# Reading a Binder Interface, One Substitution at a Time

The target is 2-amino-4-hydroxy-6-hydroxymethyldihydropteridine pyrophosphokinase from Pseudomonadota, a folate-pathway enzyme. The binder is an 82-residue minibinder. Nobody has measured binding here: the structures, and the effect of every change, are computed by structure prediction.

Target sequence: MSVTALIGLGGNLGDVRPRLDAAIDALGALPGVRVLARSRFYRTPPWGNVDQPDFVNAAIAVETSLPAHGLLDAMLATERAFGRLRDGERWGPRTLDLDLLAYGDAVIDDARLTVPHPRIAERAFVLLPLADIAADTVLPGLGRVADLLAAIDAAECIPLA

Starting design: QEKIYNFEGFEFTESRLKEFKKALKEFREKYEEELDEDDEDDLEEIRELIEDFIFLFIRVYGGKGYFMFDADEFIEFLESLQ

A model of the two together, with the target as the first chain:
């Protein structure tokens, strides 16, 4: 039995797009996970720290046989593997964030996991890439992705080539 | 019913290991295709990506074991499968 899940990805250090691509490839190559769609990359200005690069965000849809918490574990492992800095500290600041946005039609709210993700409706850097791949998807308790996107100001999020 | 293999305390089913062996081969071919063999930084980056993919697999499917291993030893382990 498989489920379609929606995953948000982001990072803000240097050459992040190749790292995001590698992370997506690795996650989708795991047994039990298959990437169905990838969004464009989007760029937003950093908030609160002007000395950092812009954030880059994307979204993917995956087909998975992993349970929701199993997929979450795979996503956390992907962050650790592909988000590590190589400059002498193995446990330095992370360069990637992965968020489980939706897991089929499930509504989950426990200590480790809330899906659909509670802040989707507020975040252009989530909704824009999500609309590339799942515009007509209705998120339980939130609404249709395209409608959510239309209700917010997304001008700061710029699609990348 | 299915044979279980042990690597450094991690336990895997045979079918899971064979599935990953195929996935790892495809992953390596993709990233090694872009490799500049005369660029030592490029070689190190590709090696690190392969190690990261192996860590991901072990983390997801390996159960509770020590998370200290040599990626080359894991690759040799995969190649030893029938």
């Amino acid at each position: 039995m498989s489920v379609t899940a929606l995953i948000g990805l982001g990072g803000n250090l240097g050459d992040v797009r190749p790292r995001l691509d590698a992370a997506i490839d690795a996650l989708g190559a795991l047994p039990g996970v298959r990437v169905l769609a990838r969004s464009r990359f989007y760029r937003t200005p950093p908030w609160g720290n002007v000395d950092q690069p812009d954030f880059v965000n994307a979204a993917i849809a995956v087909e998975t046989s992993l349970p929701a918490h199993g997929l979450l574990d795979a996503m956390l492992a992907t962050e650790r593997a592909f988000g590590r800095l190589r400059d002498g500290e193995r446990w330095g600041p992370r360069t990637l964030d992965l968020d489980l946005l939706a897991y089929g039609d499930a509504v989950i709210d426990d200590a480790r996991l809330t899906v659909p993700h509670p802040r989707i409706a507020e975040r252009a850097f989530v909704l824009l890439p999500l609309a590339d791949i799942a515009a007509d998807t209705v998120l339980p308790g939130l609404g249709r992705v395209a409608d959510l996107l239309a209700a917010i100001d997304a001008a700061e999020c710029i699609p990348l080539a | 019913q299915e044979k279980i293999y042990n690597f450094e305390g991690f336990e895997f089913t045979e079918s899971r290991l064979k599935e990953f062996k195929k996935a790892l081969k495809e992953f390596r071919e993709k990233y090694e295709e872009e490799l500049d063999e005369d660029d030592e930084d490029d070689l190190e980056e590709i090696r690190e990506l392969i190690e990261d993919f192996i860590f991901l697999f072990i983390r997801v499917y390996g159960g509770k074991g020590y998370f200290m291993f040599d990626a080359d030893e894991f690759i040799e382990f995969l190649e030893s499968l029938q």

In the starting model, two binder helices lie against the target. On helix 1, F27 packs on the target's D25 and A26, K30 forms a salt bridge with D25, and Y31 packs on A22 and hydrogen-bonds to D25. R16 and E19 rest on P31, and A23 on A29.

On helix 2, L56 sits among A26, L30, A77 and T78, while F53 and F57 pack nearby. Further along, E48 and D52 face the target's arginines R19, R84 and R86. The interface is thus greasy in the middle and charged at one end.

Each variant below changes the incumbent, meaning the best design so far. Try to answer before reading on.

## L56Y + R59Q

Would you be able to tell me whether L56Y + R59Q damages the interface between this binder and the target?

Prediction: Yes, binding likely suffers, and the incumbent stays. Both residues are on helix 2. L56 packs on A26, L30, A77 and T78; R59 packs on A77, with its positive charge near R80. The variant gets no reliable placement, so its new contacts can't be read. Tyrosine may be too bulky for leucine's place.

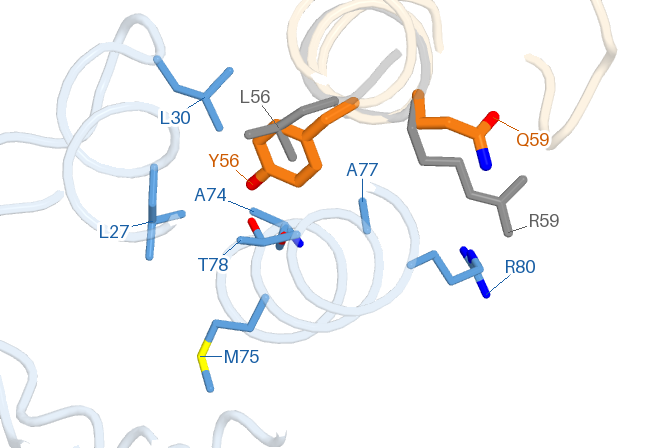
Close-up of L56Y and R59Q, with the old side chains in gray, the new ones in orange and target residues, including L30, A77 and R80, in blue. Dashes in these pictures mark polar contacts in a single prediction; the text counts only contacts that most of the models share.

## K30W + F55V

Would K30W + F55V strengthen how the binder grips the target?

Prediction: No, it weakens the grip, and by a lot. The incumbent stays. On helix 1, K30 forms a salt bridge with D25, though R38 is a like charge nearby. F55, on helix 2, only grazes R84 and R90. The model finds no dependable pose for the variant. Uncharged tryptophan cannot replace the salt bridge, which may be part of the loss.

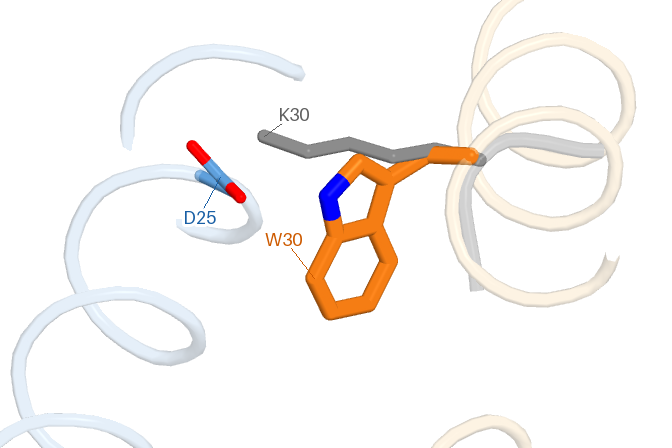
Close-up of K30W beside the target's D25.

## E19I + F57Y

Is E19I + F57Y a gain-of-affinity substitution pair?

Prediction: No, it reduces affinity, and the incumbent is kept. E19 on helix 1 packs on P31, and F57 on helix 2 packs on L30 and P31. Again the variant has no trustworthy pose. The contacts don't explain the loss, and nothing separates the two substitutions.

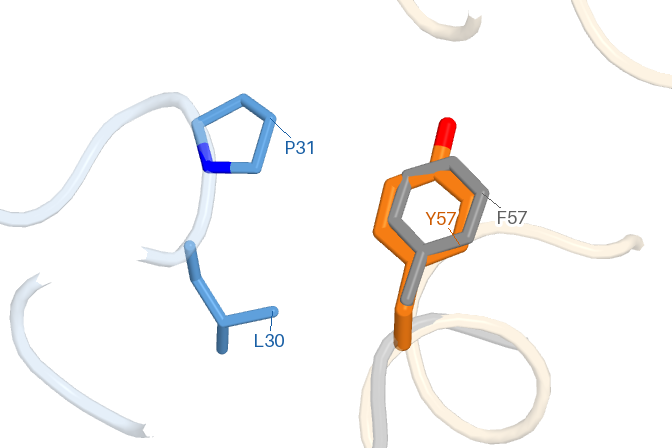
Close-up of F57Y, with the target's L30 and P31.

## F27N + L56F

What would you expect if F27N + L56F were applied to the binder and then tested against the target?

Prediction: Expect much weaker binding, likely, with the incumbent unchanged. F27 on helix 1 packs on D25 and A26; L56 on helix 2 fills the space around A26, L30, A77 and T78. The model cannot place this variant with confidence either. Asparagine is small and polar where F27 was large and aromatic, a plausible but unproven cause.

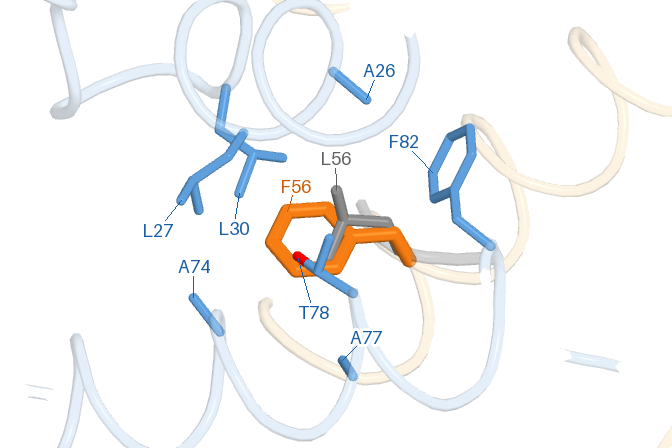
Close-up of L56F, with target residues including A26, L30, A77 and T78.

## A23K + Y66P

Would you be able to tell me whether A23K + Y66P damages the interface between this binder and the target?

Prediction: No, it likely benefits binding, and by a large margin. This variant becomes the incumbent. K23, on helix 1, still packs on A29 as A23 did. Position 66 is in a loop that doesn't steadily touch the target before or after. Elsewhere, Y31 now packs on D21 and hydrogen-bonds to its backbone, while E19 loses P31, V60 loses A74, and Y61 loses its hydrogen bond to P31's backbone. These mixed changes don't account for so large a gain.

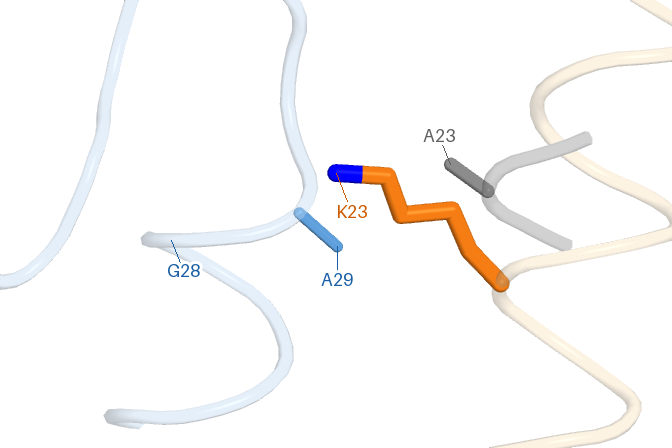
Close-up of A23K, with the target's G28 and A29.

## E45L + F67D

Would E45L + F67D strengthen how the binder grips the target?

Prediction: Yes, it strengthens binding, and the variant is the new incumbent. On helix 2, E45 had a salt bridge with R19; L45 instead packs on D15, P18 and R19. Position 67, in a loop, has no steady contact either way. D52 also gives up its salt bridge with R19. Nonpolar leucine probably suits P18 well enough to outweigh the lost charge pairing.

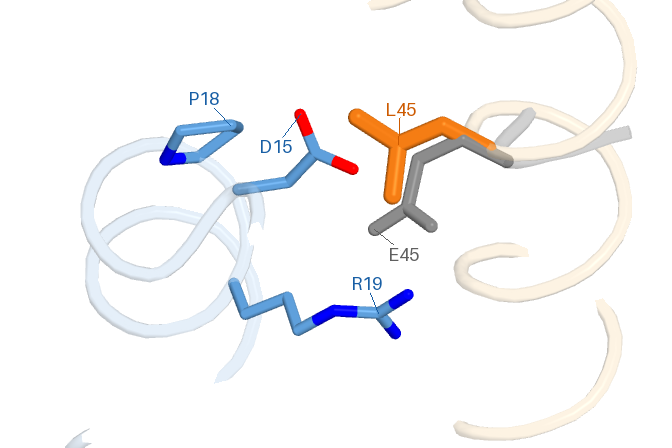
Close-up of E45L, with the target's D15, P18 and R19.

## D52G + R59E

Is D52G + R59E a gain-of-affinity substitution pair?

Prediction: No, affinity is roughly unchanged, so the incumbent stays. Both positions are on helix 2. D52 packs on A81 and F82 and bridges to R84 and R86; G52 has no side chain to do so and only brushes A81 and F82. Meanwhile E59 packs on A77 and forms a salt bridge with R80, where R59 had placed a like charge. The charge gained at one position may offset that lost at the other.

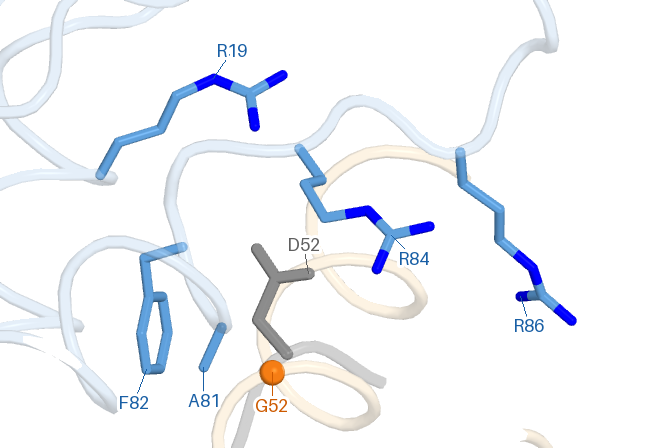
Close-up of D52G, with target residues including A81, F82, R84 and R86.

## E19F + E48D

What would you expect if E19F + E48D were applied to the binder and then tested against the target?

Prediction: Expect weaker binding, likely; the incumbent stays. On helix 1, F19 packs on P31, which E19 hardly reached. On helix 2, D48 keeps the salt bridges of E48 with R19 and R86, and its backbone hydrogen bond to R86. Y31 gains packing on D25, but K23 loses its hydrogen bond to A29's backbone. The contacts offer no clear reason for the decline.

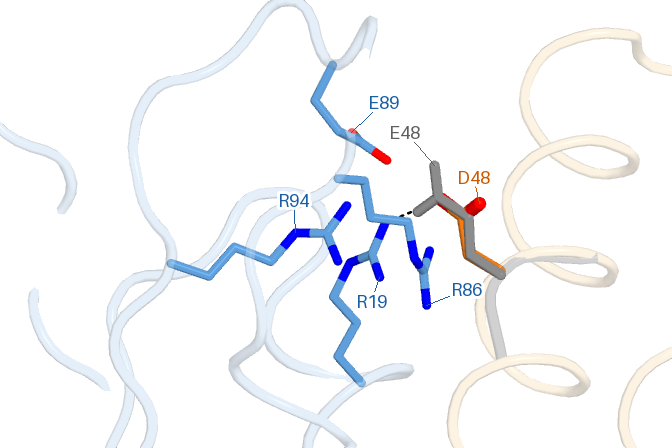
Close-up of E48D, with target residues including R19 and R86.

## F53K + F55Q

Would you be able to tell me whether F53K + F55Q damages the interface between this binder and the target?

Prediction: Yes, binding likely suffers badly, and the incumbent remains. On helix 2, F53 packs on A26 and A29, and F55 on A81 and R84. K53 gains a salt bridge with D25 and keeps A29 but loses A26; Q55 has no steady contact. The binder also shifts, and F27 loses A22 and D25. Swapping two aromatic residues for polar ones probably costs more packing than one salt bridge returns.

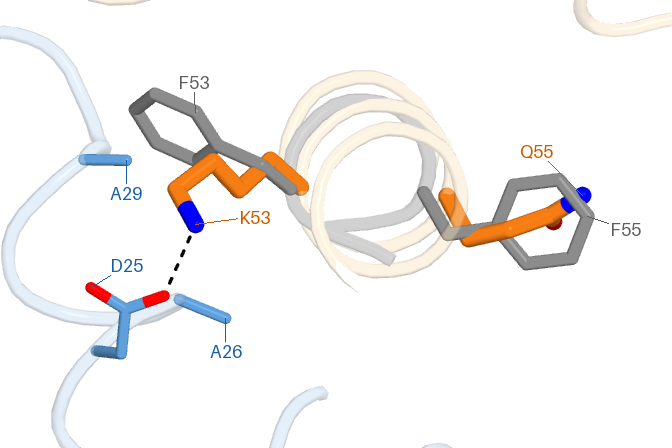
Close-up of F53K and F55Q, with the target's D25, A26 and A29.

## K30Q + L45F

Would K30Q + L45F strengthen how the binder grips the target?

Prediction: No, it weakens the grip greatly. The incumbent stands. Q30, on helix 1, keeps a hydrogen bond to D25 but not the salt bridge of K30. On helix 2, F45 holds P18 and R19 but loses D15. K23's hydrogen bond to A29's backbone goes too. The missing positive charge opposite D25 is one likely contributor, though L45F could matter as much.

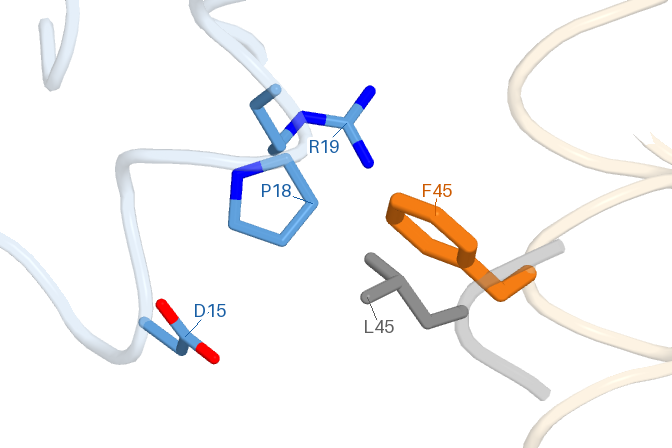
Close-up of L45F, with the target's D15, P18 and R19.

## F53L + R59Y

Is F53L + R59Y a gain-of-affinity substitution pair?

Prediction: No, it reduces affinity sharply, and the incumbent is retained. Both changes are on helix 2. L53 touches the same A26 and A29 as F53, and Y59 packs on A77 where R59 sat near the like-charged R80. Yet L45 loses D15 and P18, and K23 loses its hydrogen bond to A29's backbone. Leucine may fill the space less fully than phenylalanine, but the local contacts alone don't show why the drop is so large.

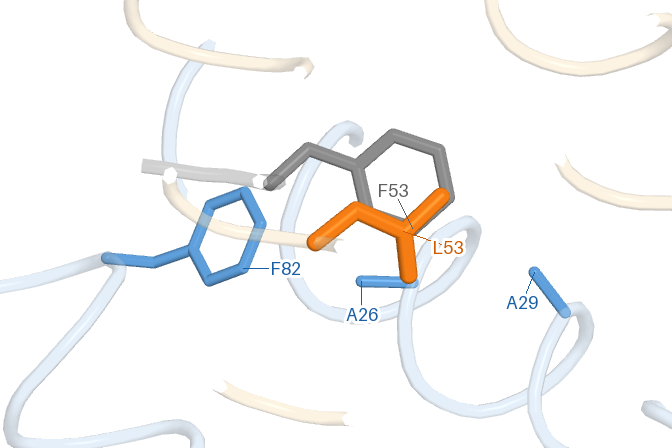
Close-up of F53L, with the target's A26, A29 and F82.

## F27Y + L49F

What would you expect if F27Y + L49F were applied to the binder and then tested against the target?

Prediction: Expect weaker binding, likely, with the incumbent kept. On helix 1, Y27 hydrogen-bonds to A22's backbone and packs on D25 and A26, but loses F82. On helix 2, F49 keeps the R19 and A22 contacts of L49 and adds P18. L45, however, loses D15, P18 and R19. The larger F49 may be crowding it out.

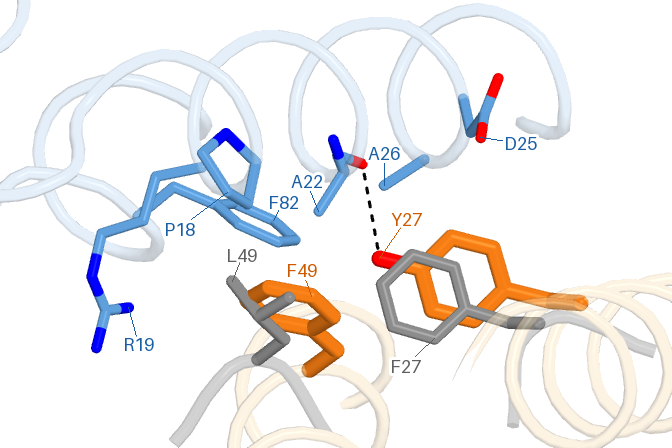
Close-up of F27Y and L49F, with target residues including P18, R19, A22 and F82.

## F27W + L45H

Would you be able to tell me whether F27W + L45H damages the interface between this binder and the target?

Prediction: Yes, binding likely suffers heavily; the incumbent stays. W27, on helix 1, keeps only D25 of the A22, D25 and F82 that F27 touches. H45, on helix 2, has no steady contact, whereas L45 packs on D15, P18 and R19. Y31 also loses its hydrogen bonds to the backbones of D21 and A22. Histidine's greater polarity may suit P18 poorly.

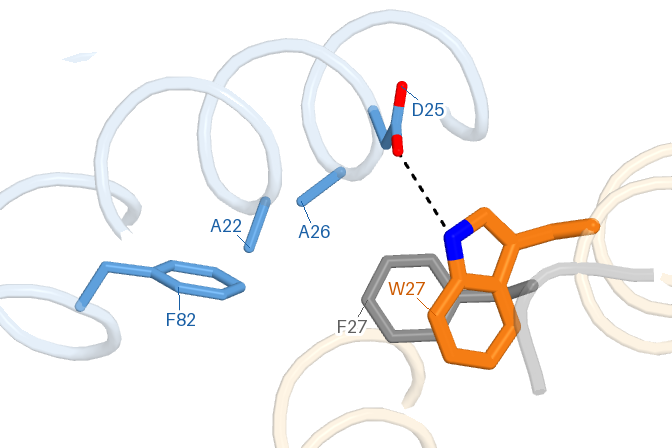
Close-up of F27W, with the target's A22, D25, A26 and F82.

## Y31I + L49N

Would Y31I + L49N strengthen how the binder grips the target?

Prediction: No, it weakens the grip by a wide margin, and the incumbent stays. On helix 1, Y31 packs on D21 and A22 and hydrogen-bonds to D25 and to the backbones of D21 and A22. I31 merely skims A22. On helix 2, N49 hydrogen-bonds to R19 and still packs on A22. Isoleucine's side chain cannot hydrogen-bond, a likely part of the loss.

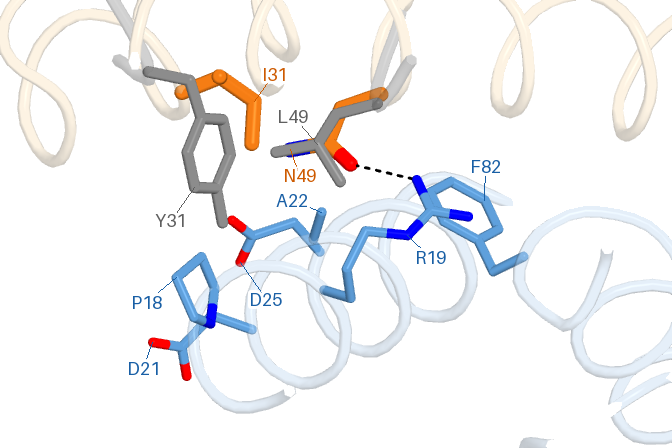
Close-up of Y31I and L49N, with target residues including R19, D21, A22 and D25.

## L45I + D52R

Is L45I + D52R a gain-of-affinity substitution pair?

Prediction: No, it reduces affinity by a large amount, and the incumbent holds. Both positions are on helix 2. I45 loses every steady contact L45 had. R52 still packs on A81 and F82 and hydrogen-bonds to A81's backbone, but the salt bridges with R84 and R86 are gone and R19 is now a like charge nearby. Positive charge facing an arginine-rich patch is a probable handicap.

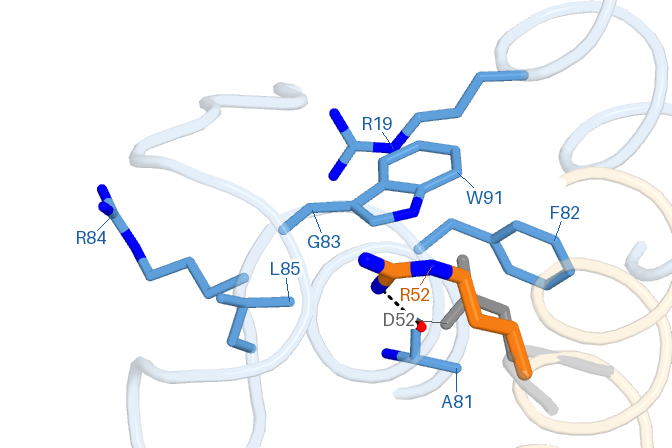
Close-up of D52R, with target residues including R19, A81, F82 and R84.

## R16K + L56A

What would you expect if R16K + L56A were applied to the binder and then tested against the target?

Prediction: Expect weaker binding, likely, so the incumbent stays. K16, on helix 1, loses the packing of R16 on P31. On helix 2, A56 only lightly meets A77, T78, A81 and F82, where L56 packs firmly on A26, L30, A77 and T78. F57 gains A26 and L30. Alanine is probably too small to fill leucine's place.

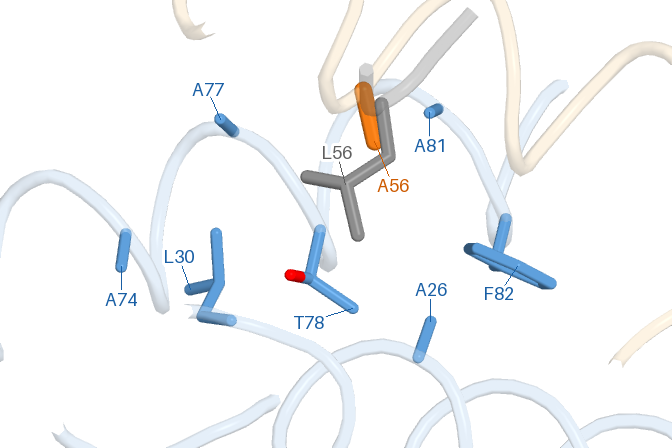
Close-up of L56A, with target residues including A26, L30, A77 and T78.

## The best design

The overall best carries A23K, Y66P, E45L and F67D, and is predicted to bind far better than the starting design.

Final design: QEKIYNFEGFEFTESRLKEFKKKLKEFREKYEEELDEDDEDDLELIRELIEDFIFLFIRVYGGKGPDMFDADEFIEFLESLQ

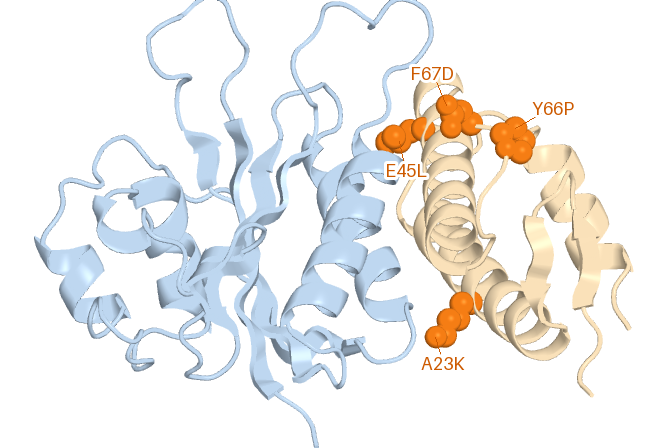
The whole final complex, with the target in pale blue, the binder in pale orange and the side chains that differ from the start as orange spheres.

## What this target wants from a binder

Every variant paired two substitutions, so these lessons are what the predictions favor, not isolated effects.

For the greasy center, they favor leucine at binder position 56, against A26, L30, A77 and T78: tyrosine, phenylalanine and alanine all came in losing variants. Phenylalanine is favored at 53, near A26 and A29, and at 27, near A22, D25 and F82. Even aromatic replacements at 27 came with losses.

Beside P18 and R19, leucine at 45 looks best. Glutamate was there before the gain, and phenylalanine, histidine and isoleucine all appeared in weaker variants.

Facing D25, the predictions favor a positive charge at 30 and a hydrogen-bonding tyrosine at 31. Lysine at 23 came with the largest gain, for reasons the contacts leave open.

Opposite R84 and R86, acidic residues suit positions 48, 51 and 52. Avoid positive charge at 52. Glycine there broke even only alongside R59E, which suggests that an acid at 59, near R80, merits a trial of its own.